The target is an aldolase/citrate lyase family protein from Gammaproteobacteria, possibly just one domain of it.

Target sequence: MPGSDPRLLVKARTLPTDVVMIDLEDGVAPETRAATREAVARAVSEGGFGPREVVVRINALDTPYGADDLAAIAPAGPDAIVVP

The binder is a 94-residue minibinder with this starting sequence: MTVEEILARFPGAVAVRLKNGQTLIRFPKRADESEKPFVVVRVPLSDADLSDAGFRRTRARLRRAREEYPGFRVTAALGASPDAKARDRDWYPQ

The site includes two target strands, Val19 to Asp23 and Ala80 to Val83, which initially pair with binder strands 4 and 2, respectively. Nearby lie the target's helix around Leu8 and Lys11 and its acidic loop at Glu25 and Asp26. All structures and binding outcomes here are computed, and none has been tested experimentally.

## Round 1: A76R

A76R, in binder strand 4, leaves predicted binding about the same. Alanine lies against the target's Thr17 and makes backbone hydrogen bonds to Thr17, Val19 and Met21, whereas arginine only grazes Thr17 and Val19. New contacts elsewhere may compensate. The starting design remains the incumbent.

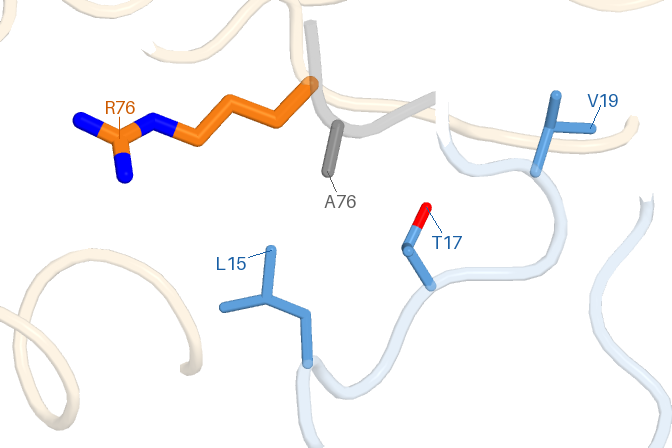
A76R near the target's Leu15, Thr17 and Val19, with the old side chain gray, the new one orange and target residues blue. Dashes in these pictures mark polar contacts in a single prediction; the description keeps to bonds found in a majority of the models.

## Round 2: I25V

With I25V in strand 2, the design is expected to be a stronger binder and becomes the incumbent. Valine keeps the backbone bond to the target's Ile81, but its side chain rests on Ile81 instead of Val83, which the binder's Val3 now touches. The shorter branched residue may let these hydrophobic surfaces fit together better.

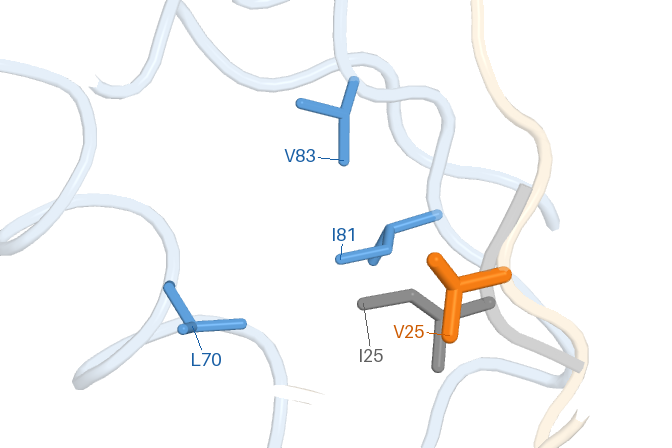
I25V with the target's Leu70, Ile81 and Val83.

## Round 3: M1F, L45F, A77G

Together, the loop substitutions M1F and L45F and strand 4's A77G are predicted to destabilize the complex, and they are dropped. The binder's Phe1 extends from the target's Leu70 to Leu61 and Ala67, while Phe45 trades the target's Pro2 for Leu15. Position 77 makes little contact either way. Glycine may loosen the strand, or the rings may shift the fit, but the effects cannot be separated.

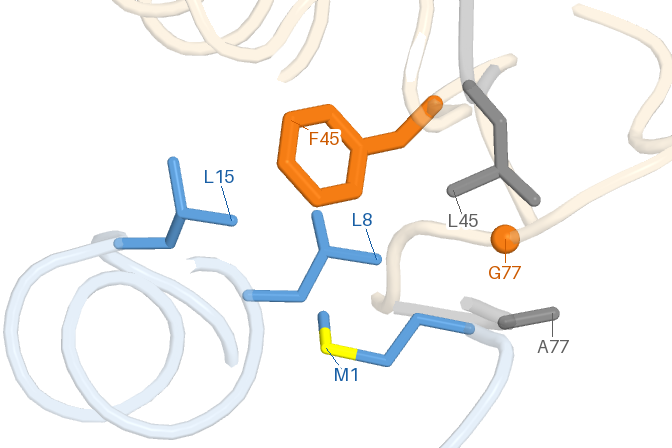
L45F and A77G near the target's Met1, Leu8 and Leu15, with the old binder laid onto the new pose.

## Round 4: K29Y

Predicted binding is essentially unchanged by K29Y, in the loop after strand 2. Lysine hydrogen-bonds to the backbone of the target's Gly77, while tyrosine finds no lasting partner. That bond appears dispensable, and the incumbent stays.

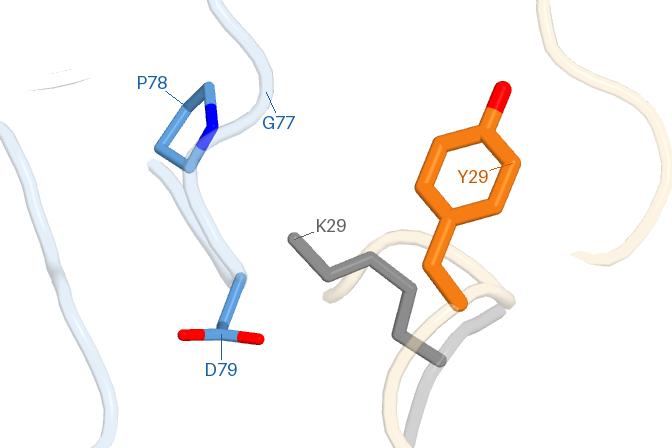
K29Y beside the target's Gly77, Pro78 and Asp79.

## Round 5: I6V, R26D

Combining I6V in helix 1 with R26D in strand 2 makes little difference to predicted binding, and neither is kept. Valine retains the target's Leu70 and adds Ala74. Aspartate gives up arginine's salt bridge to the target's Glu53 and most of its contact with Ala80. Either both changes are minor or they offset each other.

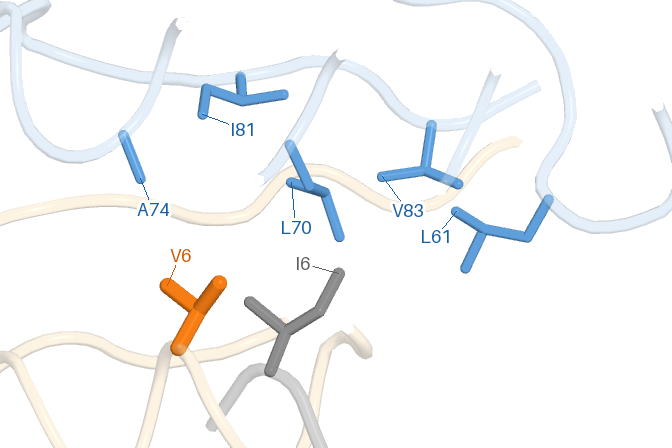
I6V among the target's Leu61, Leu70, Ala74, Ile81 and Val83.

## Round 6: K29R, L45V, V74R

The variant carrying K29R and L45V in loops and V74R in strand 4 is expected to be a weaker binder, so the incumbent holds. Arg29 loses the bond to the target's Gly77, and Val45 keeps only Leu8 of the target's N-terminal contacts. Arg74 gains a salt bridge to the target's Asp18 but forfeits backbone bonds to Thr17, Asp18 and Val19. Lost strand pairing is a plausible cause, though it is not isolated.

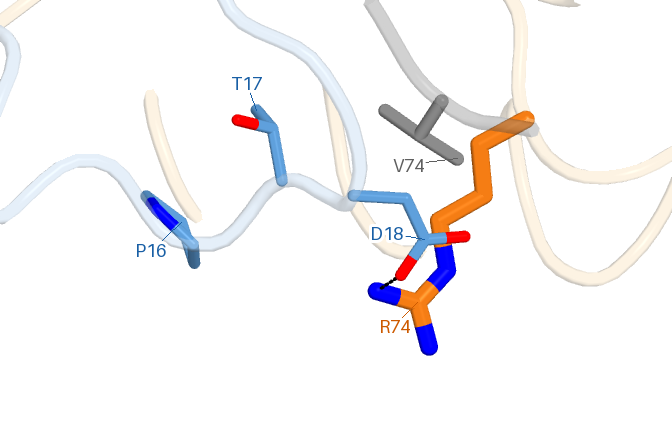
V74R next to the target's Pro16, Thr17 and Asp18.

## Round 7: E33R, G79T

Two loop substitutions, E33R and G79T, are predicted to stabilize the complex and are carried forward. The first removes a negative charge from beside the target's Glu53, although the arginine itself makes little contact. The second replaces a scarcely engaged glycine with a threonine that hydrogen-bonds to the target's Asp23 and the backbone of Asp26. Relieved repulsion and new polar contacts could both contribute.

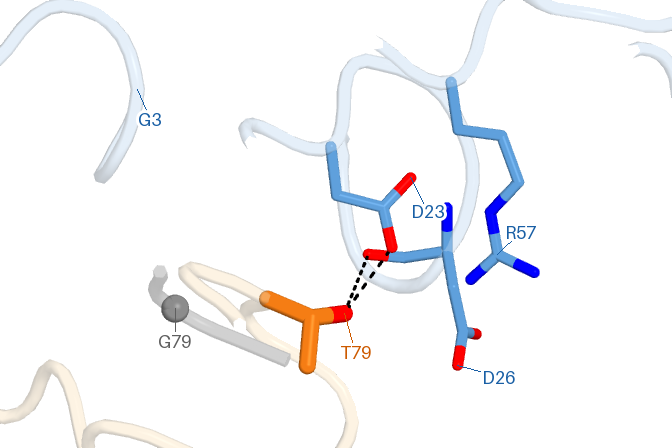
G79T with the target's Gly3, Asp23, Asp26 and Arg57.

## Round 8: Q22E, S81N

Predicted binding holds level with Q22E in strand 2 and S81N in the loop after strand 4. Glutamate turns a hydrogen bond with the target's Arg57 into a salt bridge, and asparagine bonds to Asp26, which serine only brushes. However, the binder's Thr79 lets go of the target's Asp23, so contacts may simply be exchanged. Neither substitution is retained.

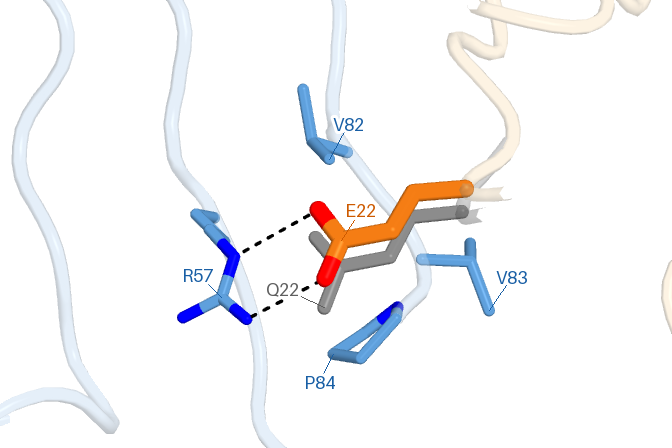
Q22E with the target's Arg57, Val82, Val83 and Pro84.

## Round 9: L24V

L24V, in strand 2, is expected to bind about as well as the incumbent, which stays. Leucine leans on the target's Ala80, while the shorter valine only skims Ala80, Ile81 and Val82. This side-chain contact seems to add little.

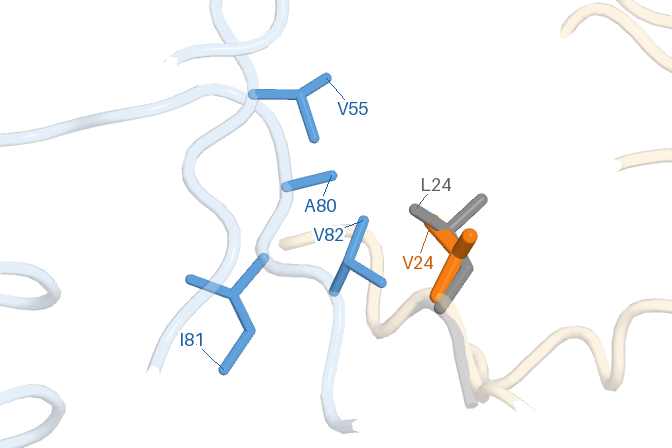
L24V facing the target's Val55, Ala80, Ile81 and Val82.

## Round 10: V43M, T75I, L78E

With V43M in a loop and T75I and L78E in strand 4, predicted binding is weaker, and all are discarded. Met43 reaches the target's Met1, Leu8 and Leu15, and Ile75 stays on Val19. Glu78 abandons leucine's contacts with the target's Leu8, Val20 and Ile22, loses backbone bonds to Met21 and Asp23, and sits near the like-charged Asp26. Replacing this hydrophobic anchor with an acid is the likeliest cause, though it is not tested alone.

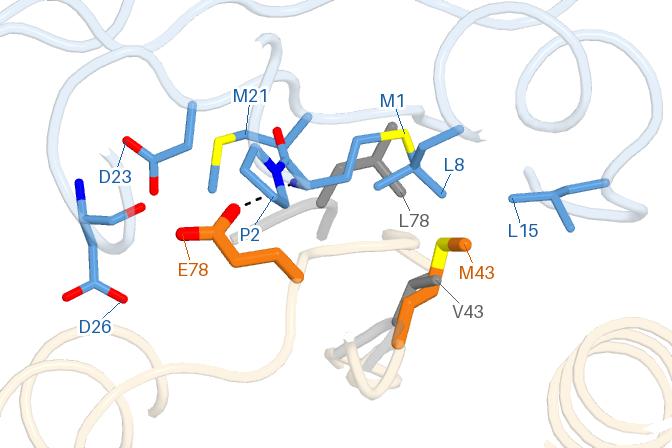
L78E and V43M with the target's Leu8, Leu15, Met21, Asp23 and Asp26.

## Round 11: R87E

Reversing a charge in the C-terminal loop with R87E has no clear effect on predicted binding. Neither side chain keeps a steady hold on the target, which probably explains the tolerance. The incumbent retains arginine.

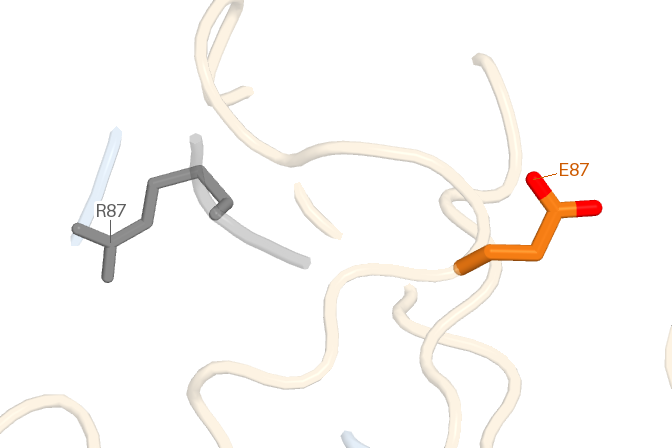
R87E with the old binder laid onto the new pose and no target residue close enough to draw.

## Round 12: E5D, A13S, T75V

E5D in helix 1, A13S in a loop and T75V in strand 4 together give stronger predicted binding and a new incumbent. Positions 5 and 13 have no lasting target contact before or after. Val75 lies on the target's Val19 as threonine does, with a methyl replacing the hydroxyl, which may suit that nonpolar neighbour. The binder's Thr79, Ala80 and Lys85 also gain contacts with the target's Asp26, but the contacts do not reveal which substitution is responsible.

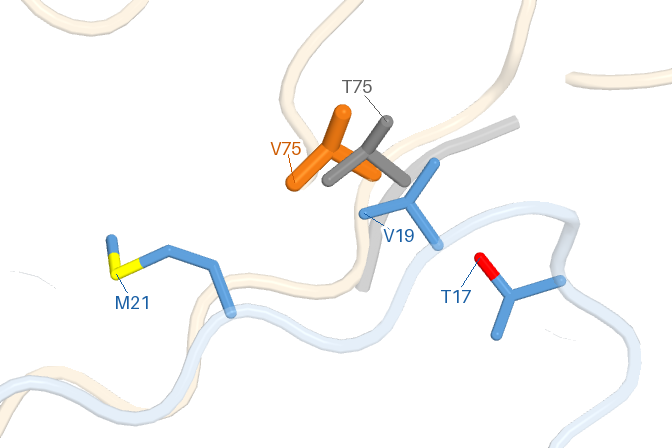
T75V with the target's Thr17, Val19 and Met21.

## Round 13: L45H

The loop substitution L45H is predicted neither to stabilize nor to destabilize the complex, and it is not adopted. Histidine covers the target's Pro2 and Leu8 just as leucine does, suggesting that a more polar side chain of similar reach can serve here.

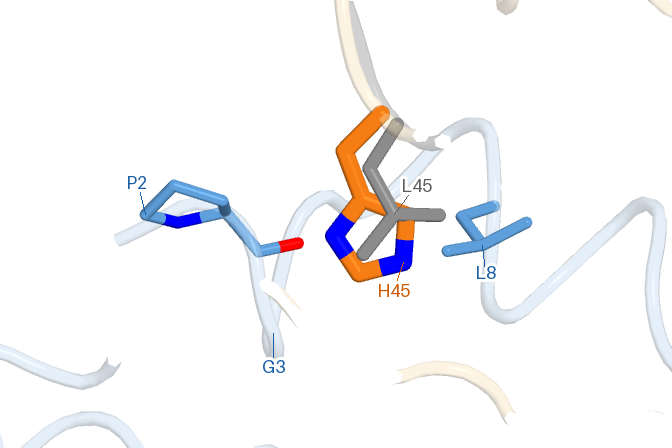
L45H against the target's Pro2, Gly3 and Leu8.

## Round 14: Q22E, F55Y, V74P

A weaker binder is expected from Q22E in strand 2, F55Y in helix 2 and V74P in strand 4, so the incumbent stands. Glu22 again pairs with the target's Arg57. Tyr55 hydrogen-bonds to the target's Thr14 but leaves Leu8, while the binder's Asp52 loses its salt bridge to Lys11 and Arg59 its bond to Thr14. Pro74 keeps most backbone contacts, though proline lacks an amide hydrogen and suits strands poorly. Since Q22E was part of a neutral pair in round 8, suspicion falls on the other two.

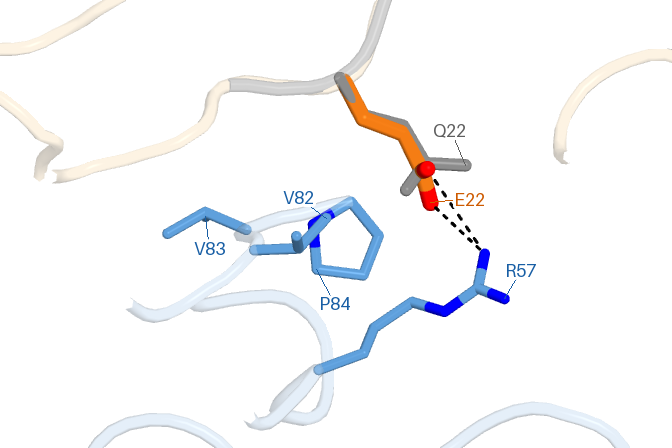
Q22E near the target's Arg57, Val82, Val83 and Pro84.

## Round 15: A77R

On its own, A77R in strand 4 is predicted to destabilize the complex and is set aside. Alanine only brushes the target's Met21, whereas arginine presses against it and forms salt bridges with Asp23 and Asp26. Yet it also approaches the target's positive Arg57, and the binder's Thr79 loses its bond to Asp23 and its packing against both aspartates. Repulsion and displacement probably outweigh the new ion pairs.

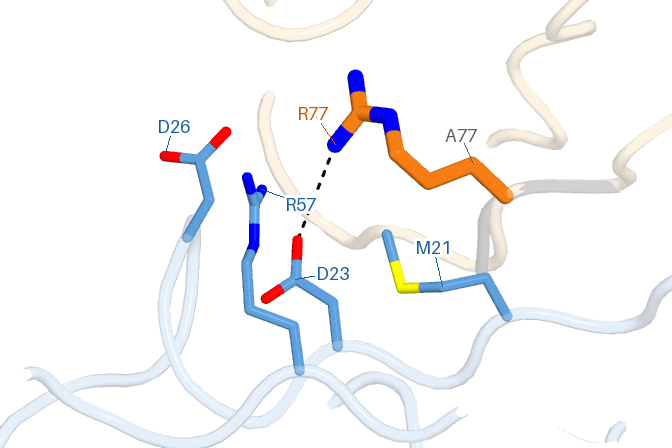
A77R among the target's Met21, Asp23, Asp26 and Arg57.

## Round 16: R26V

Predicted binding stays much the same with R26V in strand 2. The incumbent's arginine rests on the target's Ala80, no longer bridging to Glu53, and valine makes only glancing contact with Asp79 and Ala80. As round 5 also suggests, this side chain seems to matter little. The substitution is not kept.

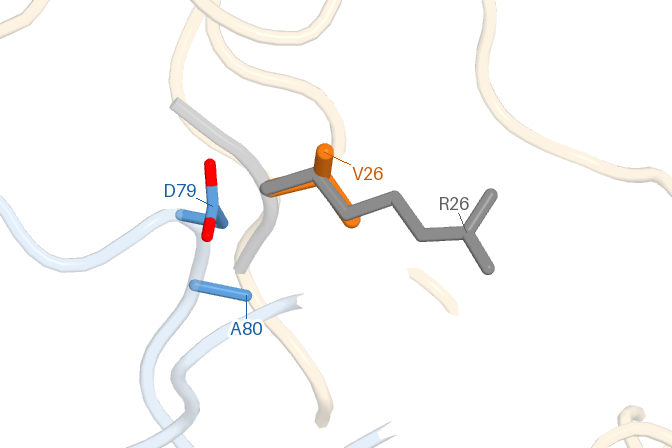
R26V beside the target's Asp79 and Ala80.

## The final design

The overall best is the round 12 design, carrying E5D, A13S, I25V, E33R, T75V and G79T. Its interface is confidently modelled, and its predicted binding is far stronger than that of the start.

Final sequence: MTVEDILARFPGSVAVRLKNGQTLVRFPKRADRSEKPFVVVRVPLSDADLSDAGFRRTRARLRRAREEYPGFRVVAALTASPDAKARDRDWYPQ

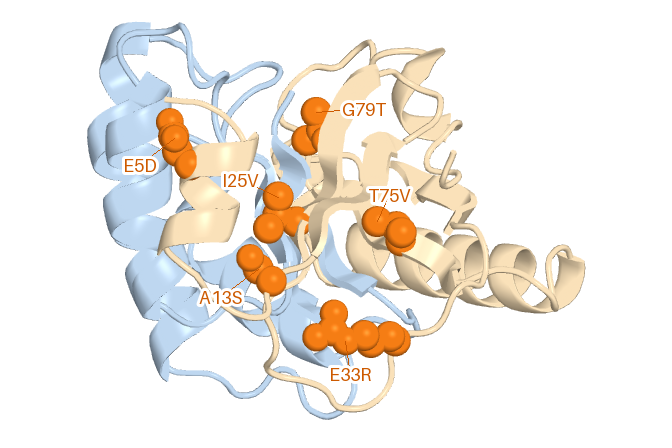
The whole final complex, with the target pale blue, the binder pale orange and side chains that differ from the start as orange spheres.

## What this target wants

The predictions favor a binder that pairs with both target strands: binder positions 23, 25 and 27 along the target's Asp79 to Val83, and positions 74, 76 and 78 along Thr17 to Asp23. Compact valines suit positions 25 and 75, although only the first is tested alone. The modelled hydrophobic anchors are the binder's Leu78 and Phe55 around the target's Leu8, and Phe27 against Pro78, Ala80 and Ile81.

Among polar contacts, the best model places a small hydrogen-bonding residue, Thr79, at the target's Asp23. It also pairs the binder's Arg30, Asp52 and Arg66 with the target's Asp79, Lys11 and Asp18, respectively. Binder positions 24, 26, 29 and 87 appear tolerant.

The predictions argue most directly against arginine at binder position 77. Combined substitutions also caution against an acid at 78, arginine or proline at 74, and a negative charge facing the target's Glu53. Extra salt bridges are not expected to help when they come at the cost of existing pairing or packing.